User: The target is a DUF6538 domain-containing protein from Sphingomonadaceae.

Target sequence: MLKMRLMTHVRRSSDGGFEVRIVVPPDLQSTVGKANLTKRLGRLSMLEANRRAAPVICHFQRVLEQARAGCDDVGPPAQTALPMSRGQT

Starting nanobody, numbered sequentially: QVKLEESGGGLVQAGRSLRLSCAASEHKGIFHYMGWFRQAPGKERESVAVIDLILEETSYADSVKGRFTISRDNAKKTLYLQMNSLKPEDTAVYYCAAESPFSDYFDSWGQGTQVTVSS

Folding the sequences together gives this model.
């Protein structure tokens, strides 16, 4: 079958583009500090979205692997300093 | 524990170039973004250039587009900012910053390096 489908973890976003979204396993959510890992891919064709998603999915899987390895020792630091006069975003 | 150290700042004449470097030492984790920010006296800190380390995509403030280029050397974990055609308005303290995948903001900062552009 040659029908084009979105890769696992790739979703349409409400802005008409695509995004990668991976649910953080419940046992890692305190370590990661989020329920989901999400990254927008932009307004692209389905083919281009799947292509751009691959490195993002791989990266998010590495983040989860790193979180699992540190689960017993270290949680992520609490959110650090607020957007201060030192110029957050 | 992350340590970001900027270098390459200084005094230069308008129209000349500088290259800033930022070394990330003692870091074993993963960054999502890295970037350069600047703050002039009496002004708020502003974003200058940001690189998405996953997709290898860059963005720039309008005031520096076409003059500044952000890049990195993965082998040395060094971030660069090539600043060409410098103007007096570029005078500021320049900061290197990084964002971990666990935050939605730049959570690691260097101490800053002064860039002064004379007329």
């Amino acid at each position: 079958m040659l029908k084009m489908r979105l890769m696992t973890h790739v979703r349409r976003s409400s802005d008409g583009g695509f995004e990668v979204r991976i649910v953080v396993p419940p046992d890692l959510q305190s370590t990661v500090g989020k329920a989901n890992l999400t990254k927008r891919l932009g307004r692209l064709s389905m083919l281009e979205a799947n292509r751009r998603a691959a490195p993002v999915i791989c990266h998010f899987q590495r983040v989860l692997e790193q979180a699992r390895a540190g689960c017993d020792d270290v949680g992520p630091p609490a959110q650090t300093a607020l957007p201060m006069s030192r110029g957050q975003t | 524990q992350v340590k970001l150290e900027e270098s390459g700042g200084g005094l230069v004449q308008a129209g000349r170039s500088l290259r800033l470097s930022c070394a990330a030492s003692e870091h074993k984790g993963i960054f999502h973004y890295m970037g350069w920010f600047r703050q002039a006296p009496g002004k708020e800190r502003e974003s200058v250039a940001v690189i998405d380390l996953i997709l290898e995509e860059t963005s720039y403030a309008d005031s520096v587009k076409g003059r500044f280029t952000i890049s990195r050397d993965n082998a040395k974990k060094t971030l660069y900012l090539q600043m060409n055609s410098l103007k007096p308005e570029d005078t500021a303290v320049y900061y290197c910053a990084a964002e971990s995948p666990f935050s939605d903001y730049f959570d690691s900062w260097g101490q800053g390096t002064q860039v002064t552009v004379s007329s």

All structures and outcomes here are computed predictions, untested by experiment.

Does mutating the binder from F to Y at positions 102 and 106 improve or spoil binding?

Reply: Neither, by prediction, so the starting design remains the reference. In CDR3, F102 packs against target V32 and V63, while Y102 keeps only V32. Neither ring at 106 makes steady contact.

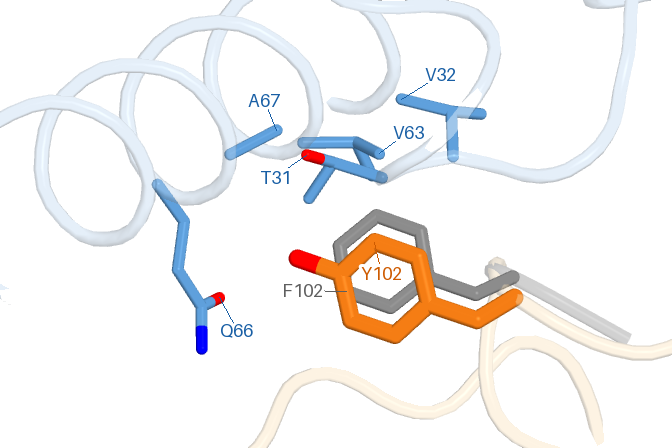
F to Y at 102 near target V32 and V63, with the old side chain gray, the new orange and the target blue. Here and below, any dashes link polar atoms that lie close in one sampled model; the text follows the consensus of the predictions, so the two can differ.

User: How would Y to M at position 33 and I to L at 54 change engagement?

Reply: Predicted engagement weakens. Y33 in CDR1 hydrogen-bonds to target K39, and I54 in CDR2 rests against target K39, V56 and H59. The candidate has no reliable pose, but the missing hydroxyl or altered branching could be responsible.

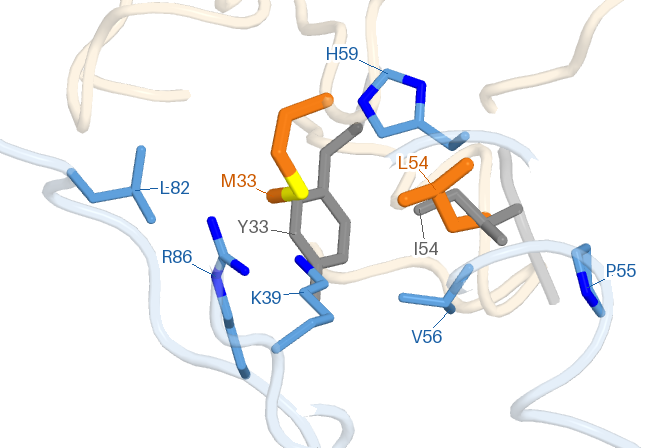
Y to M at 33 and I to L at 54, with target K39, V56 and H59.

User: Do S to D at position 103 and Y to I at 105 improve recognition?

Reply: No, modelled recognition worsens. S103 only grazes target K34 and Y105 has no lasting contact, so the contacts don't explain it, and the new pose is uncertain.

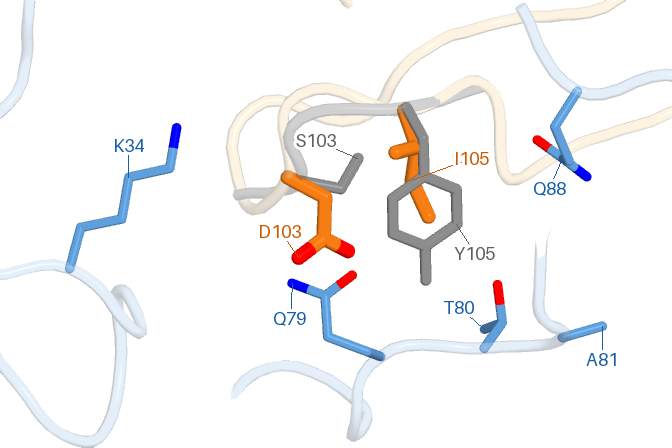
S to D at 103 and Y to I at 105, with target K34 and Q79.

User: Would K to D at position 28 and I to K at 54 mature affinity?

Reply: No, they erode predicted affinity and leave no dependable pose. K28 merely brushes target Q66. Replacing I54 puts a positive charge where a hydrophobic group meets target K39 and V56, a plausible cause.

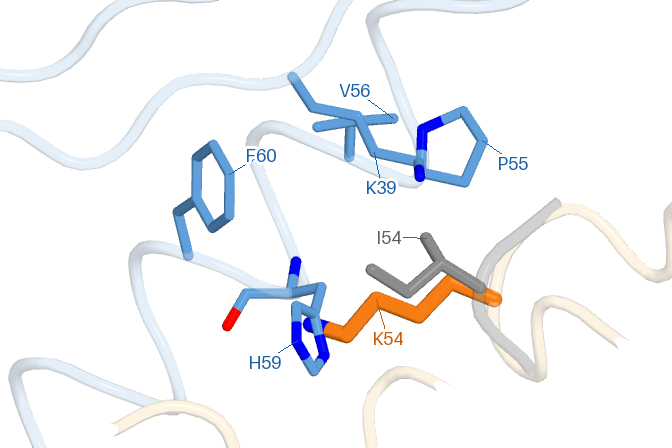
I to K at 54, with target K39, V56 and H59.

User: I only have budget for improvements. Do D to S at position 104 and Y to R at 105 qualify?

Reply: They don't; predicted binding is about flat. Serine cannot keep D104's salt bridge to target K34, and Y105 has no steady partner to lose. The bridge may be dispensable here, though the pose is too uncertain to tell.

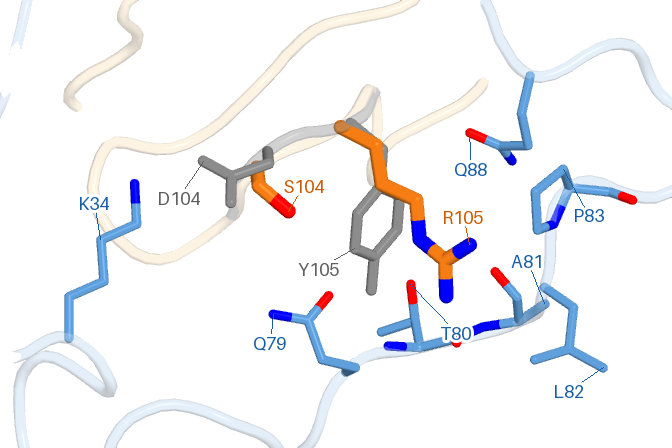
D to S at 104 and Y to R at 105, with target K34 and Q79.

User: Do Y to L at position 105 and F to Y at 106 help or hurt?

Reply: They are predicted to hurt. Neither original residue holds the target steadily and the candidate lacks a clear pose, so contacts offer no reason.

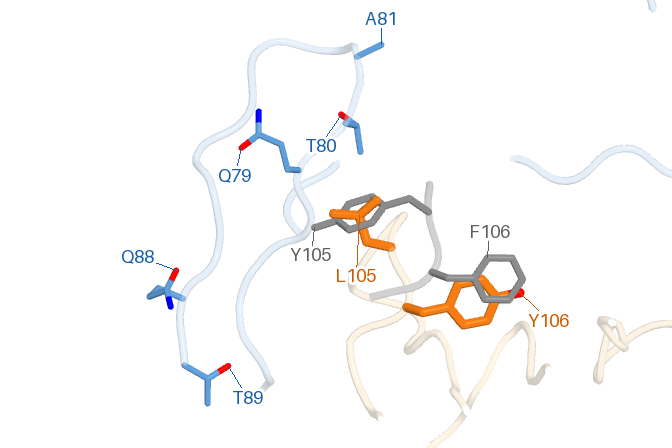
Y to L at 105 and F to Y at 106, with target Q79 and Q88.

User: What happens to engagement with Y to F at position 33 and Y to W at 105?

Reply: It weakens in the model, with no trustworthy pose. Phenylalanine lacks the hydroxyl for hydrogen bonding to target K39, though the bulkier W105 could also contribute.

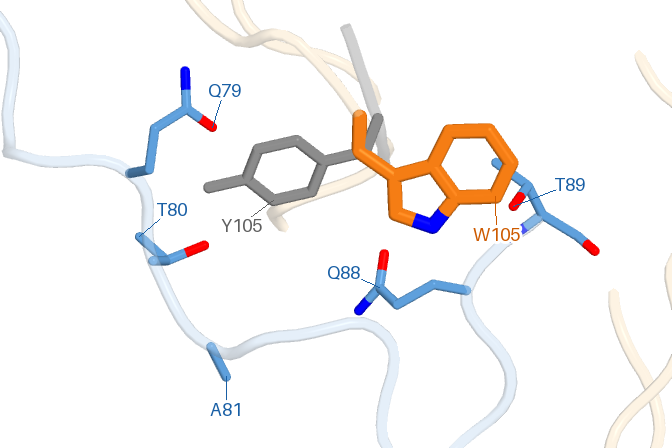
Y to W at 105, with target Q79, T80 and Q88.

User: Is recognition better with K to T at position 28 and P to V at 101?

Reply: Yes, predicted recognition improves, and this becomes the reference. P101 touches target V63, whereas V101 reaches both F60 and V63, suggesting a better fit to that hydrophobic helix face. T28 has no steady contact, though its share isn't isolated.

Elsewhere, the binder's G29 backbone hydrogen-bonds to target H59, its H32 bonds to target K39, and its I54 gains target P55. Binder I30 lets go of target H59, R62 and V63.

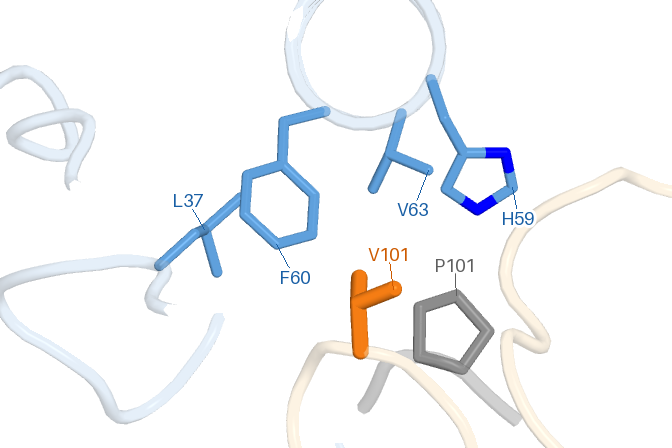
P to V at 101, with target L37, H59, F60 and V63.

User: Are Y to P at position 33 and F to L at 106 affinity-maturing?

Reply: No, computed affinity falls sharply, and no pose is convincing. In the new reference, Y33 bonds to target K39 and leans on R86. F106 lies against target S85 and R86, with a backbone hydrogen bond to M84. Losing both rings probably undermines this patch, and proline may distort the backbone.

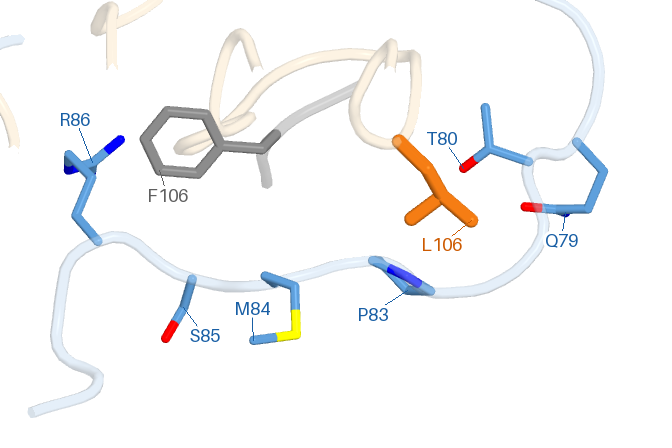
F to L at 106, with target M84, S85 and R86.

User: Do F to Y at position 102 and D to G at 107 earn a place in my budget?

Reply: No, predicted binding drops steeply, without a reliable pose. F102 now nestles among target V32, L37, V63, V74, G75 and P76, while D107 touches target P77. Tyrosine was tolerated earlier, so either this more enclosed site disfavors a hydroxyl or glycine loosens the loop.

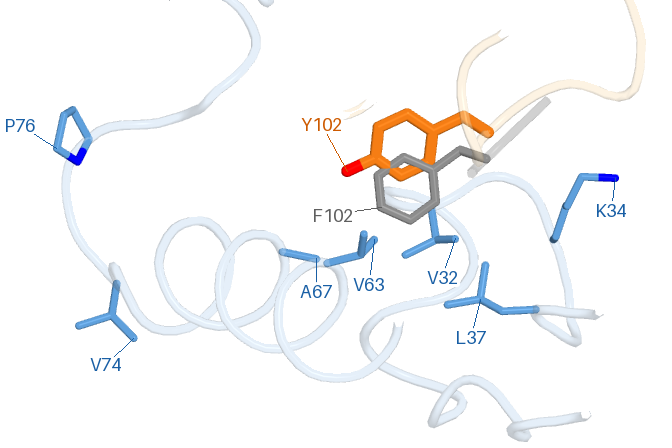
F to Y at 102, with target V32, L37, V63 and V74.

User: Would L to S at position 55 and D to P at 107 improve or spoil binding?

Reply: They spoil it badly in the prediction, leaving the pose unresolved. L55 covers target K39, R52 and V56, which small, polar serine probably cannot do. Proline also replaces D107 beside target P77 and may constrain CDR3.

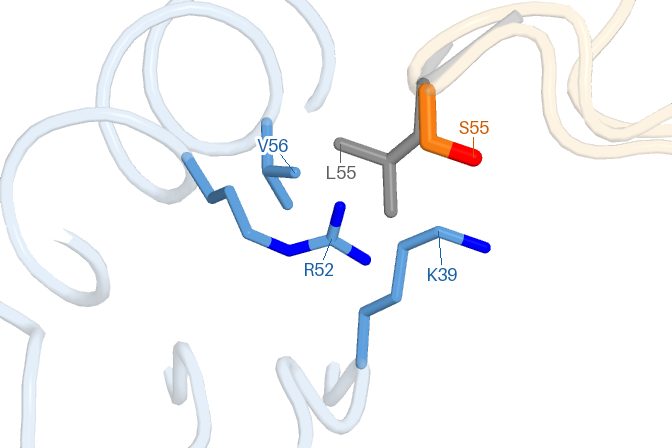
L to S at 55, with target K39, R52 and V56.

User: How do H to E at position 32 and Y to G at 105 affect engagement?

Reply: They strengthen modelled engagement, giving a new reference. H32's hydrogen bond to target K39 becomes a salt bridge plus packing from E32, so charge pairing is a likely contributor. G105 gives up Y105's contact with target P83. As the pose shifts, binder F37 and R45 leave target M84, and binder F102 leaves target V74.

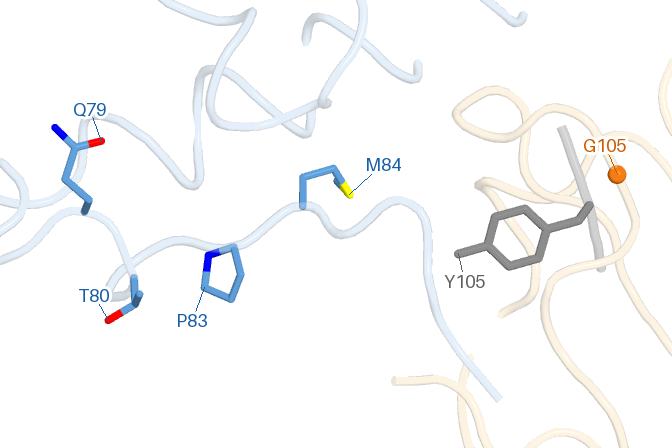
Y to G at 105, with target P83 and M84.

User: Do I to S at position 54 and V to L at 101 improve recognition?

Reply: No, predicted recognition is much worse, with no credible pose. Serine likely cannot replace I54's packing on target K39, P55, V56 and H59, and leucine may crowd V101's spot against target F60 and V63.

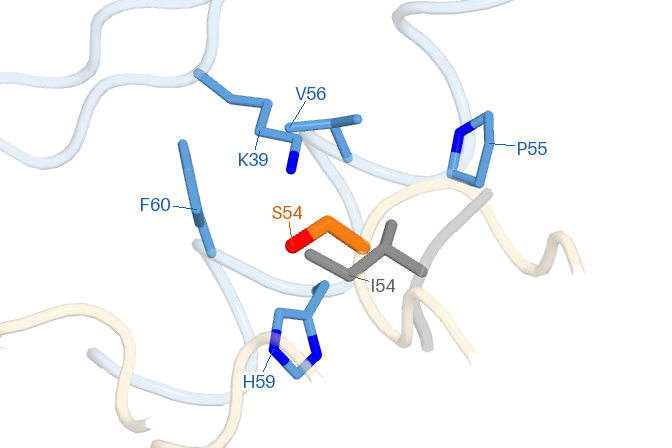
I to S at 54, with target K39, P55, V56 and H59.

User: Would L to D at position 55 and D to Y at 104 mature affinity?

Reply: No, expected affinity erodes severely, and the pose is undetermined. Target K39 and R52 might seem to invite an acid, but L55 apparently serves to cover their aliphatic stems and V56. Tyrosine also forfeits D104's salt bridge to target K34.

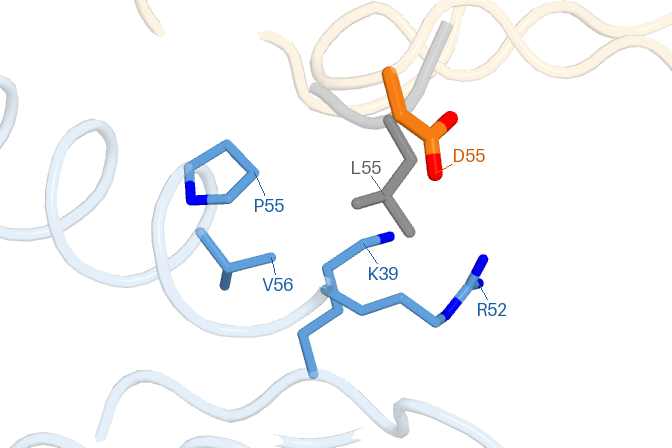
L to D at 55, with target K39, R52 and V56.

User: Do F to L at position 31 and S to T at 108 qualify for my budget?

Reply: They do; predicted binding rises, and this candidate becomes the reference. F31 hardly reaches target H59, but in the shifted pose L31's backbone hydrogen-bonds to it, replacing the bond from binder G29. Position 108 has no steady contact either way. CDR1 may sit better, though exchanging one bond for another doesn't clearly explain the gain.

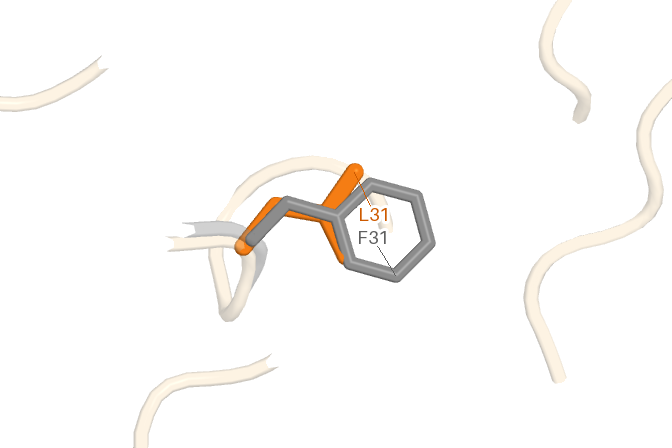
F to L at 31, with no target residue close enough to be drawn.

User: Do L to D at position 55 and E to K at 99 help or harm binding?

Reply: The model predicts major harm and finds no dependable pose. L55's packing on target K39, R52 and V56 is again at stake. E99 forms a salt bridge with target R86, which lysine would likely repel.

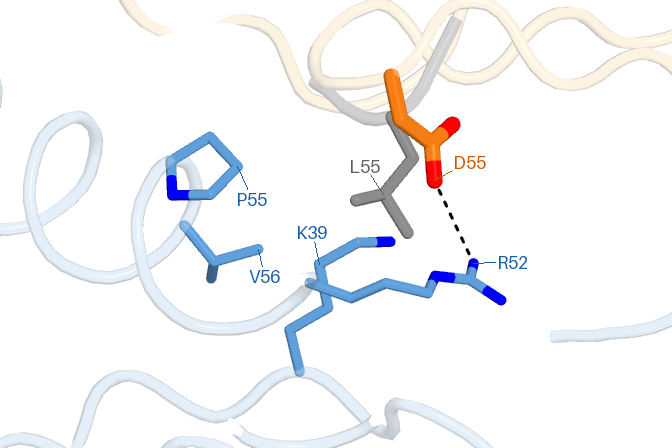
L to D at 55, with target K39, R52, P55 and V56.

User: How would L to A at position 53 and D to N at 104 alter engagement?

Reply: Predicted engagement weakens. D104's salt bridge to target K34 fades to a glancing touch from neutral N104, although the pose shifts and binder V101's backbone gains a hydrogen bond to that lysine. Position 53 makes no steady contact before or after. The lost charge may matter, but serine at 104 was tolerated earlier, so A53 may share the blame.

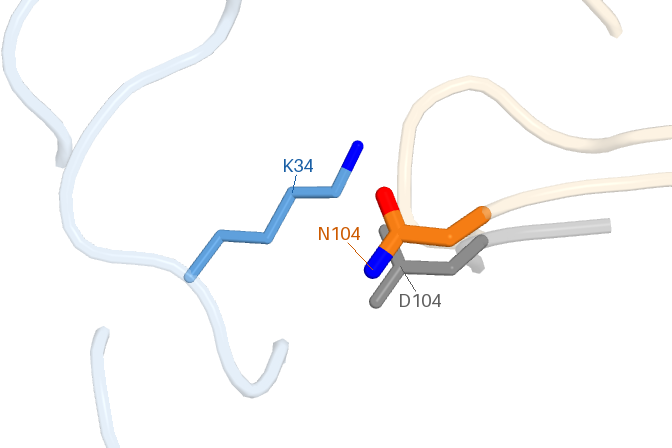
D to N at 104, with target K34.

User: Which design is best overall, and what does this target want?

Reply: The best carries T28, L31, E32, V101, G105 and T108. It is predicted to bind far better than the start, with moderate confidence in its interface.

Its sequence is: QVKLEESGGGLVQAGRSLRLSCAASEHTGILEYMGWFRQAPGKERESVAVIDLILEETSYADSVKGRFTISRDNAKKTLYLQMNSLKPEDTAVYYCAAESVFSDGFDTWGQGTQVTVSS

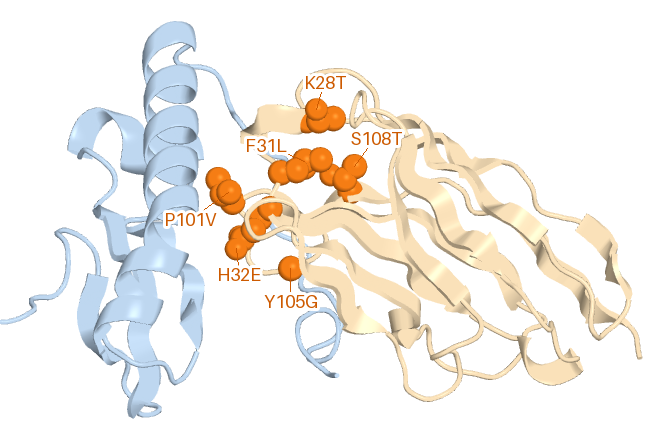
The final complex, with the target pale blue, the binder pale orange and mutated side chains as orange spheres.

The predictions favor hydrophobic side chains along the target's helix: binder I54 and L55 around target P55 and V56, V101 on target F60 and V63, and F102 among target V32, L37, V63 and V74. Binder L31 adds a backbone bond to target H59, and F106 rests on target S85.

They also favor acids facing the target's basic residues: binder E32 and D52 for K39, E57 for R52, E99 for R86 and, less certainly, D104 for K34. Binder Y33 suits its site by bonding to target K39 while packing on R86.

Since the mutations come in pairs, individual effects remain inferences. Still, the predictions argue against polar or charged residues at binder positions 54 and 55, a positive charge at 99, replacing Y33 or D107, and isoleucine, leucine or tryptophan at 105.